The starting design was a 126-residue nanobody directed against a bacterial toxin.

Target: MTKQMINYVTVPEFDKDFKTLSKKFRTLEKDFGHMKKYTIETFYEKGVPTTAFVPIEGFCGENYTSNKMRKFSCQSLKGRGSASGIRVIFIWEEETRKITFIEIYFKADQANENKERLQKFIKENFG

Starting nanobody: EVQLVESGGGLVQAGDSLRLSCTASGRTFLFPNMAWFRQAPGKEREFVSVIDRSDGSTDYADSVRGRFSISADSAKNTVYLQMNSLKPEDTAVYYCAVSSYTNVSLLSSPSQYDHWGQGTQVTVSS

Here is the predicted structure of the unmutated complex.
């Protein structure tokens, strides 16, 4: 039996977001890996409940869930803990166990996610 | 895409030490786990060591535990393998690889790795 690990992918726009934010928050790459391990994988692999991310109403379907992570710890934002202001938008697909990272932003720079980006991805991939 | 470049291989005598380096470039943020594998002639690739660059956790194959040490320099996207007390059995091409999955205790199989370097030869003479 093959191990069923989570398959992580990104859209090109996410990669640009990440590069831009990493210039401002130098620990972002390490913090992102930490979030994957201790939040995402803890929830999807071990079933431990979390309040760090919630489904985005109106952007979920039978085989996918769009999520907004609001509790992201960023060491470059010292003293903020999980209330750093970093937001991550991702889609979970149950059958393939795939996570697609759509957007990462800092709430002081951008109040809300780019719903058009999310809508476009959903239309192109789920139909 | 991620590119991996290994360096530091060479010819040494049994009992010597050698330090390998692997530098990653490109979309490195998606791949927190970096590992070393090795392949001797006529053998399958075998796991040597892995480090999760996000939290510093490590794992080692039993055959190298206590002799090899893996470490990372996150500022340089570089992972090192310090190989001490080298034996002729350590002779192999050493490959660097990366995985997007983060649990190091589950990352001992080559099929779990997404990108590979070209390898660096380590030869230990008796």
């Amino acid at each position: 039996m093959t191990k069923q690990m989570i398959n992580y992918v990104t859209v090109p726009e996410f990669d640009k977001d990440f590069k831009t934010l990493s210039k401002k928050f130098r620990t972002l790459e390490k913090d992102f890996g930490h979030m994957k391990k201790y939040t995402i994988e803890t929830f999807y692999e071990k079933g431990v409940p979390t309040t760090a991310f919630v489904p985005i109403e109106g952007f979920c379907g039978e085989n996918y869930t769009s999520n907004k992570m609001r509790k992201f710890s960023c060491q470059s934002l010292k003293g903020r803990g999980s209330a750093s202001g970093i937001r991550v938008i991702f889609i979970w697909e149950e059958e393939t166990r795939k996570i697609t990272f759509i957007e990462i932003y800092f709430k002081a720079d951008q109040a809300n996610e780019n719903k058009e980006r999310l809508q476009k991805f959903i239309k192109e991939n789920f139909g | 895409e991620v590119q991996l470049v290994e360096s530091g291989g060479g010819l040494v005598q049994a009992g010597d030490s050698l330090r390998l380096s692997c530098t990653a470039s490109g979309r490195t943020f998606l791949f927190p786990n970096m590992a070393w594998f090795r392949q001797a002639p006529g053998k399958e690739r075998e796991f040597v060591s892995v480090i999760d660059r996000s939290d510093g956790s490590t794992d080692y194959a039993d055959s190298v535990r206590g002799r090899f040490s893996i470490s990372a320099d996150s500022a340089k996207n570089t992972v090192y393998l310090q190989m001490n007390s080298l034996k002729p059995e350590d002779t192999a091409v050493y490959y660097c690889a990366v995985s997007s999955y983060t649990n190091v205790s589950l990352l001992s199989s080559p099929s779990q790795y997404d990108h590979w370097g070209q390898g660096t030869q380590v030869t230990v003479s008796s």

All structures and binding outcomes here were computed, not measured. Residues are numbered sequentially along each chain, without an antibody numbering scheme.

All three binding loops met the target. In CDR1, Arg27 formed a salt bridge with target Asp15, while Phe29 nestled among target Phe14, Phe18 and Phe32. In CDR2, Arg53 paired with target Glu29, and Asp52 and Asp55 with target Lys37. CDR3 lay against target Met5, Tyr8, Glu41 and Glu45.

## Mutant 1: positions 28, 30 and 103

With tyrosine in place of Thr28, isoleucine in place of Leu30 and aspartate in place of Asn103, the nanobody was predicted to perform far worse than the starting design. No reliable pose emerged. Thr28 had hydrogen-bonded to target Glu29, Leu30 had rested against target Tyr8, Thr10 and Phe101, and Asn103 had grazed target Glu41. Aspartate might repel that glutamate, but no single substitution could be blamed.

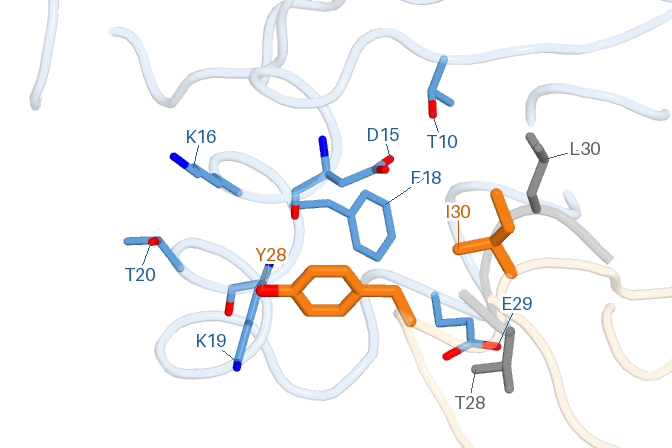
Ile30 and Tyr28 overlaid on the earlier pose near target Thr10 and Glu29, with old side chains gray, new ones orange and target residues blue. Throughout, dashed lines are the polar contacts of just the one model drawn; a bond that most other predictions lack is treated as absent in the text.

## Mutant 2: position 54

Once threonine stood in place of Ser54, predicted binding weakened. The residue kept its contact with target Gly33 and added His34, but binder Ser57 lost its hydrogen bond to target Lys37, and binder Thr102 left target Lys36. Those losses may have outweighed the local gain.

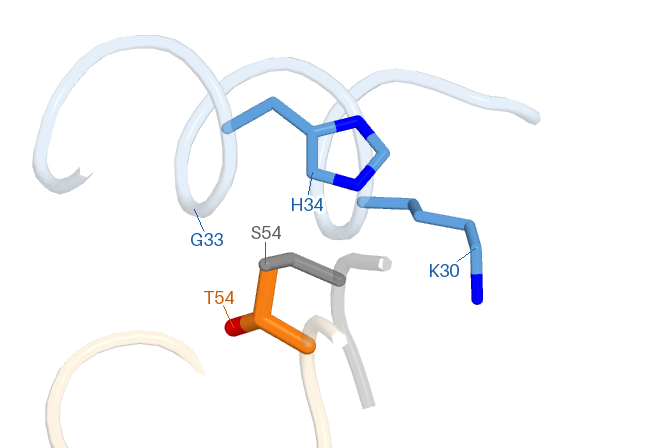
Threonine in place of Ser54, beside target Gly33 and His34.

## Mutant 3: positions 29, 101 and 102

Tryptophan in place of Phe29, tryptophan in place of Tyr101 and serine in place of Thr102 were together predicted to strengthen binding. Trp29 stayed against target Phe18, gave up Thr10, Phe14 and Phe32, reached Lys19 and hydrogen-bonded to Asp15. Unlike phenylalanine, tryptophan has a ring NH to donate, which suits a greasy patch with an acidic rim.

Trp101 kept target Met5 and traded Glu41 and Glu45 for Ile6, while Ser102 retained threonine's hydrogen bond to target Glu41. The credit could not be divided, and all three substitutions entered the current lead.

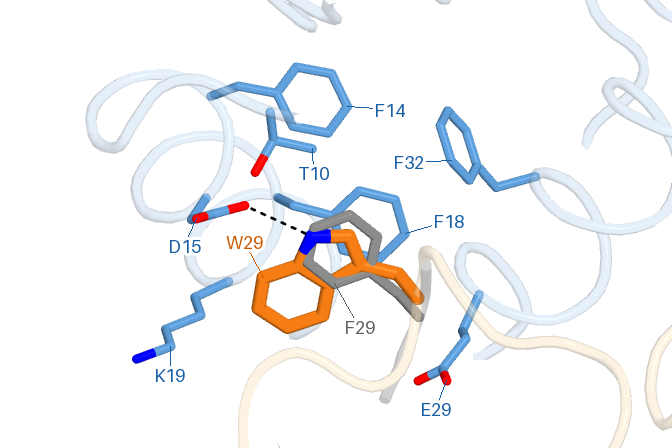
Tryptophan in place of Phe29, among target Asp15, Phe18, Lys19 and Glu29.

## Mutant 4: position 30

In a word, the prediction for alanine in place of Leu30 was "better". Leucine had touched target Tyr8, Val9, Thr10 and Phe101, with a backbone hydrogen bond to Lys36, whereas alanine only brushed Thr10. Lost contacts do not explain a gain, though a smaller side chain may have let the loops settle differently. Ala30 was carried forward.

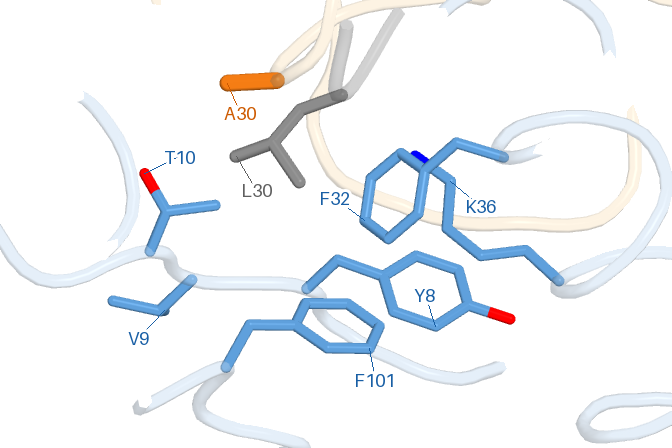
Alanine in place of Leu30, near target Tyr8, Thr10 and Phe101.

## Mutant 5: positions 54, 57 and 102

With asparagine in place of Ser54 and aspartate in place of both Ser57 and Ser102, the nanobody was expected to bind far more weakly. It could not be placed with confidence.

In the current lead, Ser54 sat against target Gly33 and His34, and Ser57 skimmed target Lys37. Ser102 now occupied a new setting, hydrogen-bonded to the backbone of target Ile6 and to Glu45, with Glu41 alongside. A negative charge between those glutamates was a plausible liability, though it was not tested alone.

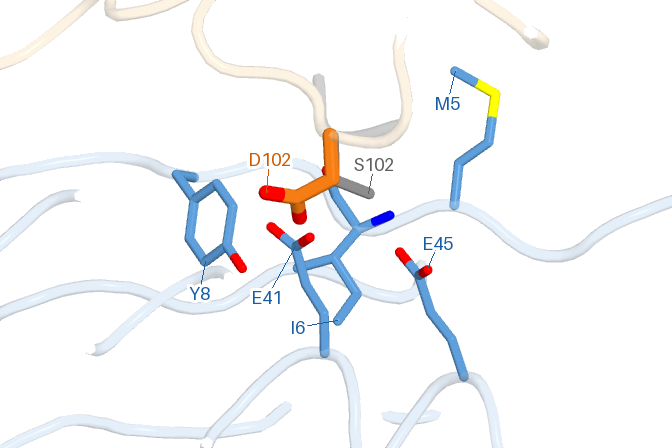
Aspartate in place of Ser102, overlaid on the earlier pose near target Ile6, Glu41 and Glu45.

## Mutant 6: position 32

Aspartate in place of Pro32 gave a predicted gain in affinity. Proline had made only glancing contact with target Lys36, whereas aspartate formed a salt bridge with it. Matching that positive charge apparently outweighed the loss of binder Asp55's hydrogen bond to target Tyr38. This mutant became the current lead.

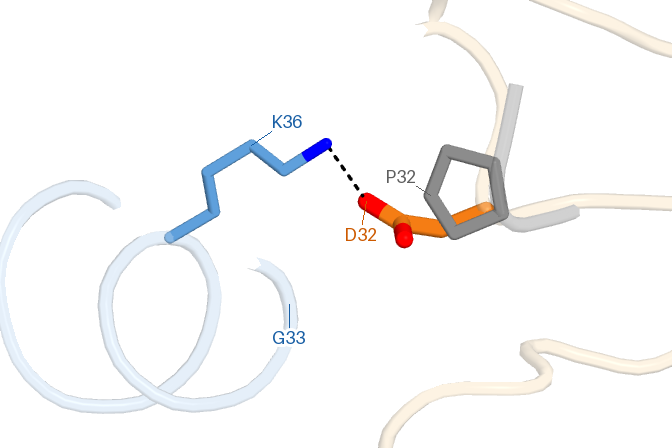
Aspartate in place of Pro32, beside target Gly33 and Lys36.

## Mutant 7: position 102

The mutant with methionine in place of Ser102 was predicted to perform far worse than the current lead. It yielded no dependable pose. Methionine is longer than serine and lacks its hydroxyl, so it probably could not reproduce the close polar fit against target Ile6 and Glu45.

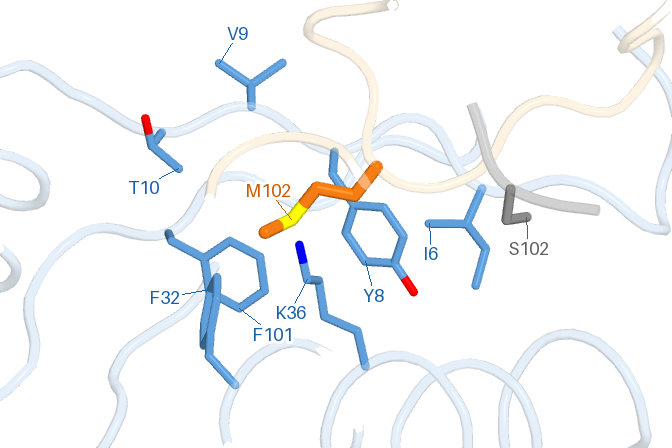
Methionine in place of Ser102, overlaid on the earlier pose with target Ile6, Tyr8 and Lys36.

## Mutant 8: position 55

With glutamate in place of Asp55, the modelled binder was neither clearly tighter nor weaker. The longer acid preserved the salt bridge to target Lys37 and also touched Tyr38, suggesting that charge mattered more than reach. The current lead kept Asp55.

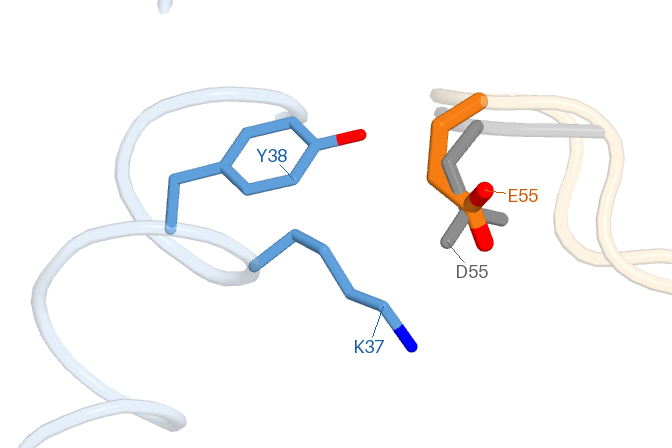
Glutamate in place of Asp55, beside target Lys37 and Tyr38.

## Mutant 9: position 53

Tryptophan in place of Arg53 was predicted to weaken binding severely. Arginine had formed a salt bridge with target Glu29, and the mutant had no trustworthy pose. A bulky, neutral ring cannot supply that charge pairing, which probably helped anchor CDR2.

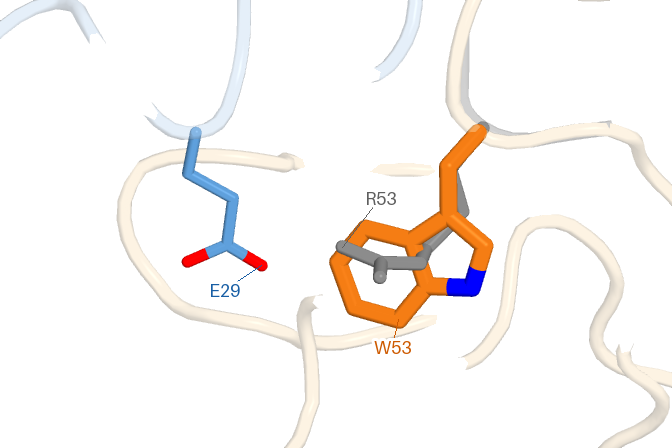
Tryptophan in place of Arg53, overlaid on the earlier pose near target Glu29.

## Mutant 10: position 54

The computed verdict on isoleucine in place of Ser54 was "neutral". Isoleucine lay against target Gly33 and His34, without the backbone hydrogen bond to His34 seen with serine. Threonine had touched the same residues yet fared worse in an earlier background, so size or branching alone could not explain both results. Ser54 stayed.

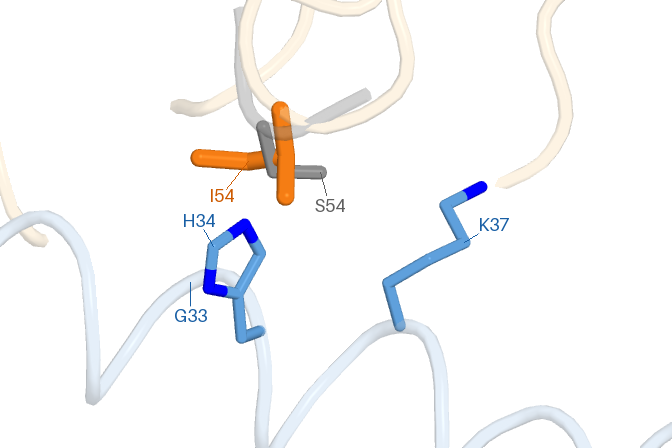
Isoleucine in place of Ser54, near target Gly33, His34 and Lys37.

## Mutant 11: positions 27, 102 and 107

Given asparagine in place of Arg27, leucine in place of Ser102 and arginine in place of Leu107, the nanobody was expected to bind much more weakly. Its placement was uncertain. The substitutions removed Arg27's charge partnership with target Asp15, Ser102's hydroxyl near target Glu45, and Leu107's nonpolar contact surface for target Met5. Any of these could have contributed.

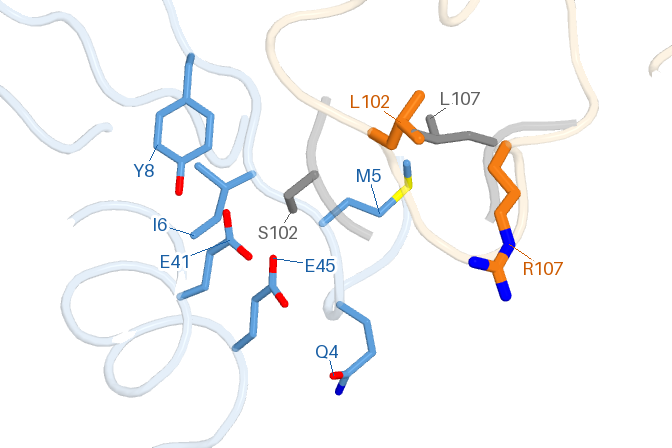
Leu102 and Arg107 overlaid on the earlier pose near target Met5, Ile6 and Glu45.

## Mutant 12: positions 52, 103 and 107

Serine in place of Asp52, leucine in place of Asn103 and lysine in place of Leu107 brought a predicted loss of affinity. Ser52 lost the salt bridge to target Lys37. Leu103 gave up a hydrogen bond to the backbone of target Gln4 and merely grazed Met5. Lys107 made no lasting contact, and neighboring Leu106 also left target Met5. Both polar and hydrophobic contacts suffered, and their effects could not be separated.

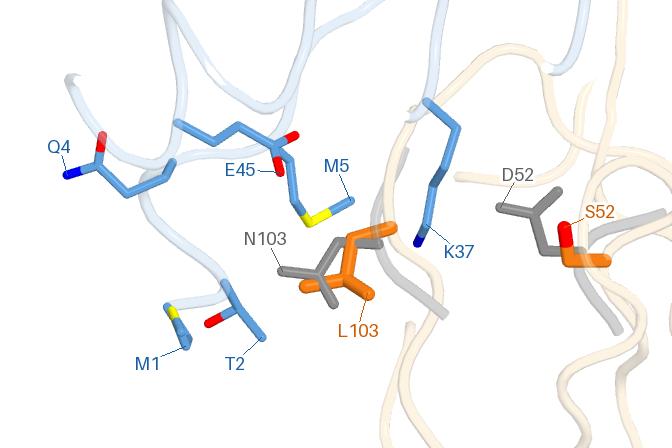
Leu103 and Ser52, with target Gln4, Met5 and Lys37.

## Mutant 13: position 29

The mutant with valine in place of Trp29 was predicted to fall far short of the current lead. No convincing complex was obtained. Valine is hydrophobic, but probably too short to cover target Asp15, Phe18 and Glu29 as both phenylalanine and tryptophan had.

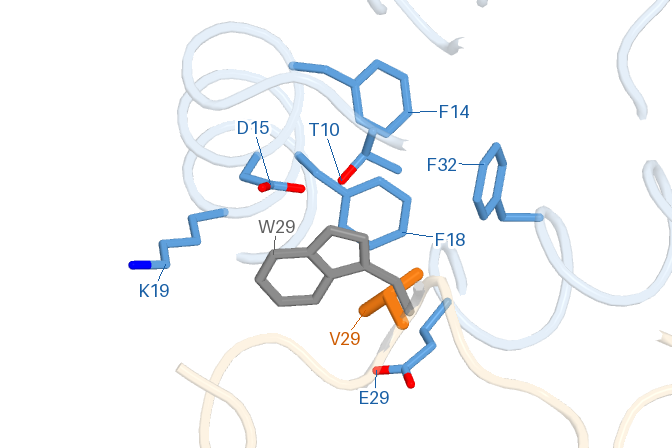
Valine in place of Trp29, overlaid on the earlier pose near target Asp15, Phe18 and Glu29.

## Mutant 14: position 102

Once tryptophan stood in place of Ser102, the modelled binder became far weaker. Its pose could not be settled. The large ring likely left no room for the backbone pairing with target Ile6.

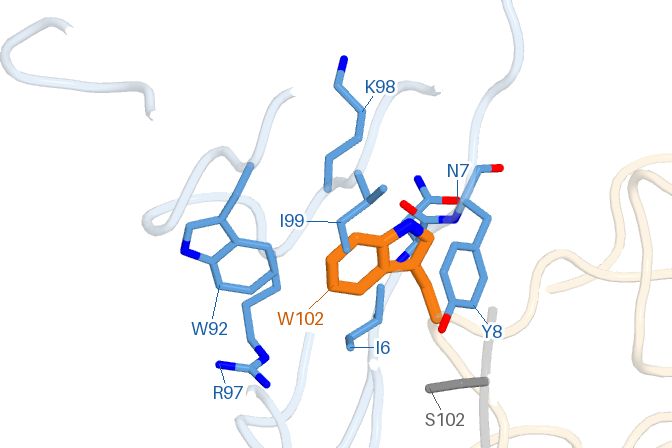
Tryptophan in place of Ser102, overlaid on the earlier pose with target Ile6, Asn7 and Tyr8.

## Mutant 15: position 102

Leucine in place of Ser102, this time alone, was predicted to weaken binding sharply. Again no reliable pose appeared, and a bulky hydrocarbon seemed ill suited to serine's polar niche by target Glu45. This substitution could by itself have accounted for the outcome of mutant 11.

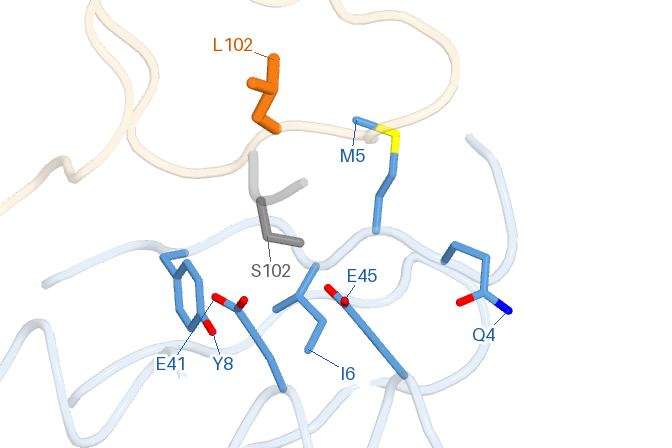
Leucine in place of Ser102, overlaid on the earlier pose near target Ile6, Glu41 and Glu45.

## Mutant 16: position 102

For tyrosine in place of Ser102, the prediction was "much worse". The nanobody shifted, and Tyr102 touched target Glu41 without serine's bonds to Ile6 and Glu45. Binder Ser100 and Asn103 lost their hydrogen bonds to the backbones of target Tyr8 and Gln4, and binder Asp55 no longer nestled against target Lys37. A hydroxyl was apparently not enough when carried on a large ring.

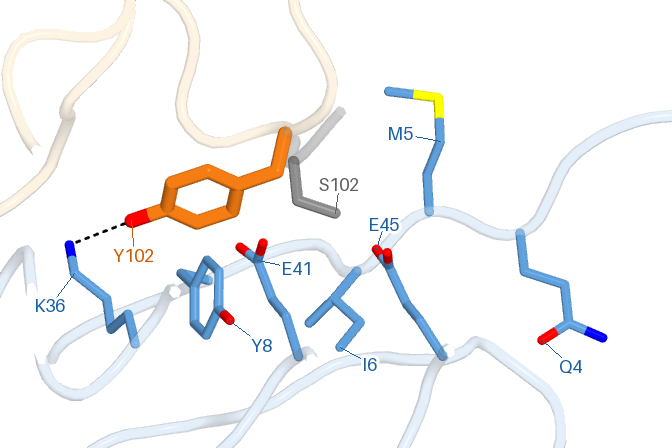
Tyrosine in place of Ser102, with target Ile6, Tyr8, Glu41 and Glu45.

## What the predictions favor

The best design was mutant 6, carrying Trp29, Ala30, Asp32, Trp101 and Ser102. It had a confidently modelled interface and was predicted to bind far better than the starting nanobody.

Final nanobody: EVQLVESGGGLVQAGDSLRLSCTASGRTWAFDNMAWFRQAPGKEREFVSVIDRSDGSTDYADSVRGRFSISADSAKNTVYLQMNSLKPEDTAVYYCAVSSWSNVSLLSSPSQYDHWGQGTQVTVSS

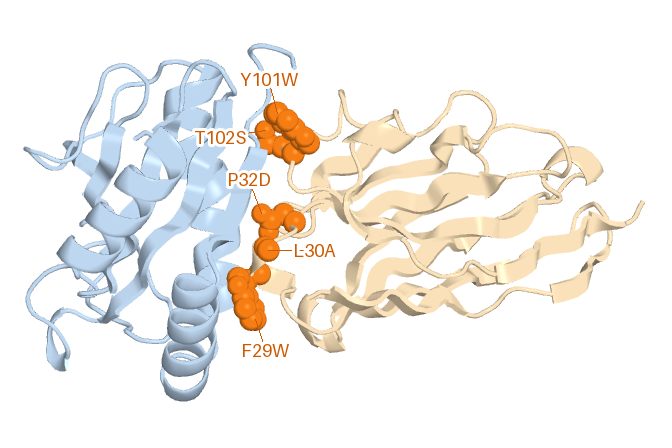
The final complex, with the target pale blue, the binder pale orange and side chains that differ from the start as orange spheres.

In CDR1, the predictions favored a large aromatic at binder position 29, against target Asp15 and Phe18, and a small residue at 30. They also favored complementary charges: aspartate at 32 for target Lys36, arginine at 53 for target Glu29, and either acid at 55 for target Lys37. Arg27 and Asp52 formed salt bridges too, but were never changed alone.

In CDR3, the favored arrangement had Ser100 and Ser102 pairing backbone to backbone with target Tyr8 and Ile6, Asn103 bonding to target Gln4, and Trp101, Leu106 and Leu107 covering target Met5. Position 102 appeared to need a small, neutral, polar side chain. The predictions argued most clearly against bulk there, against shrinking position 29, and against trading Arg53 for a neutral aromatic.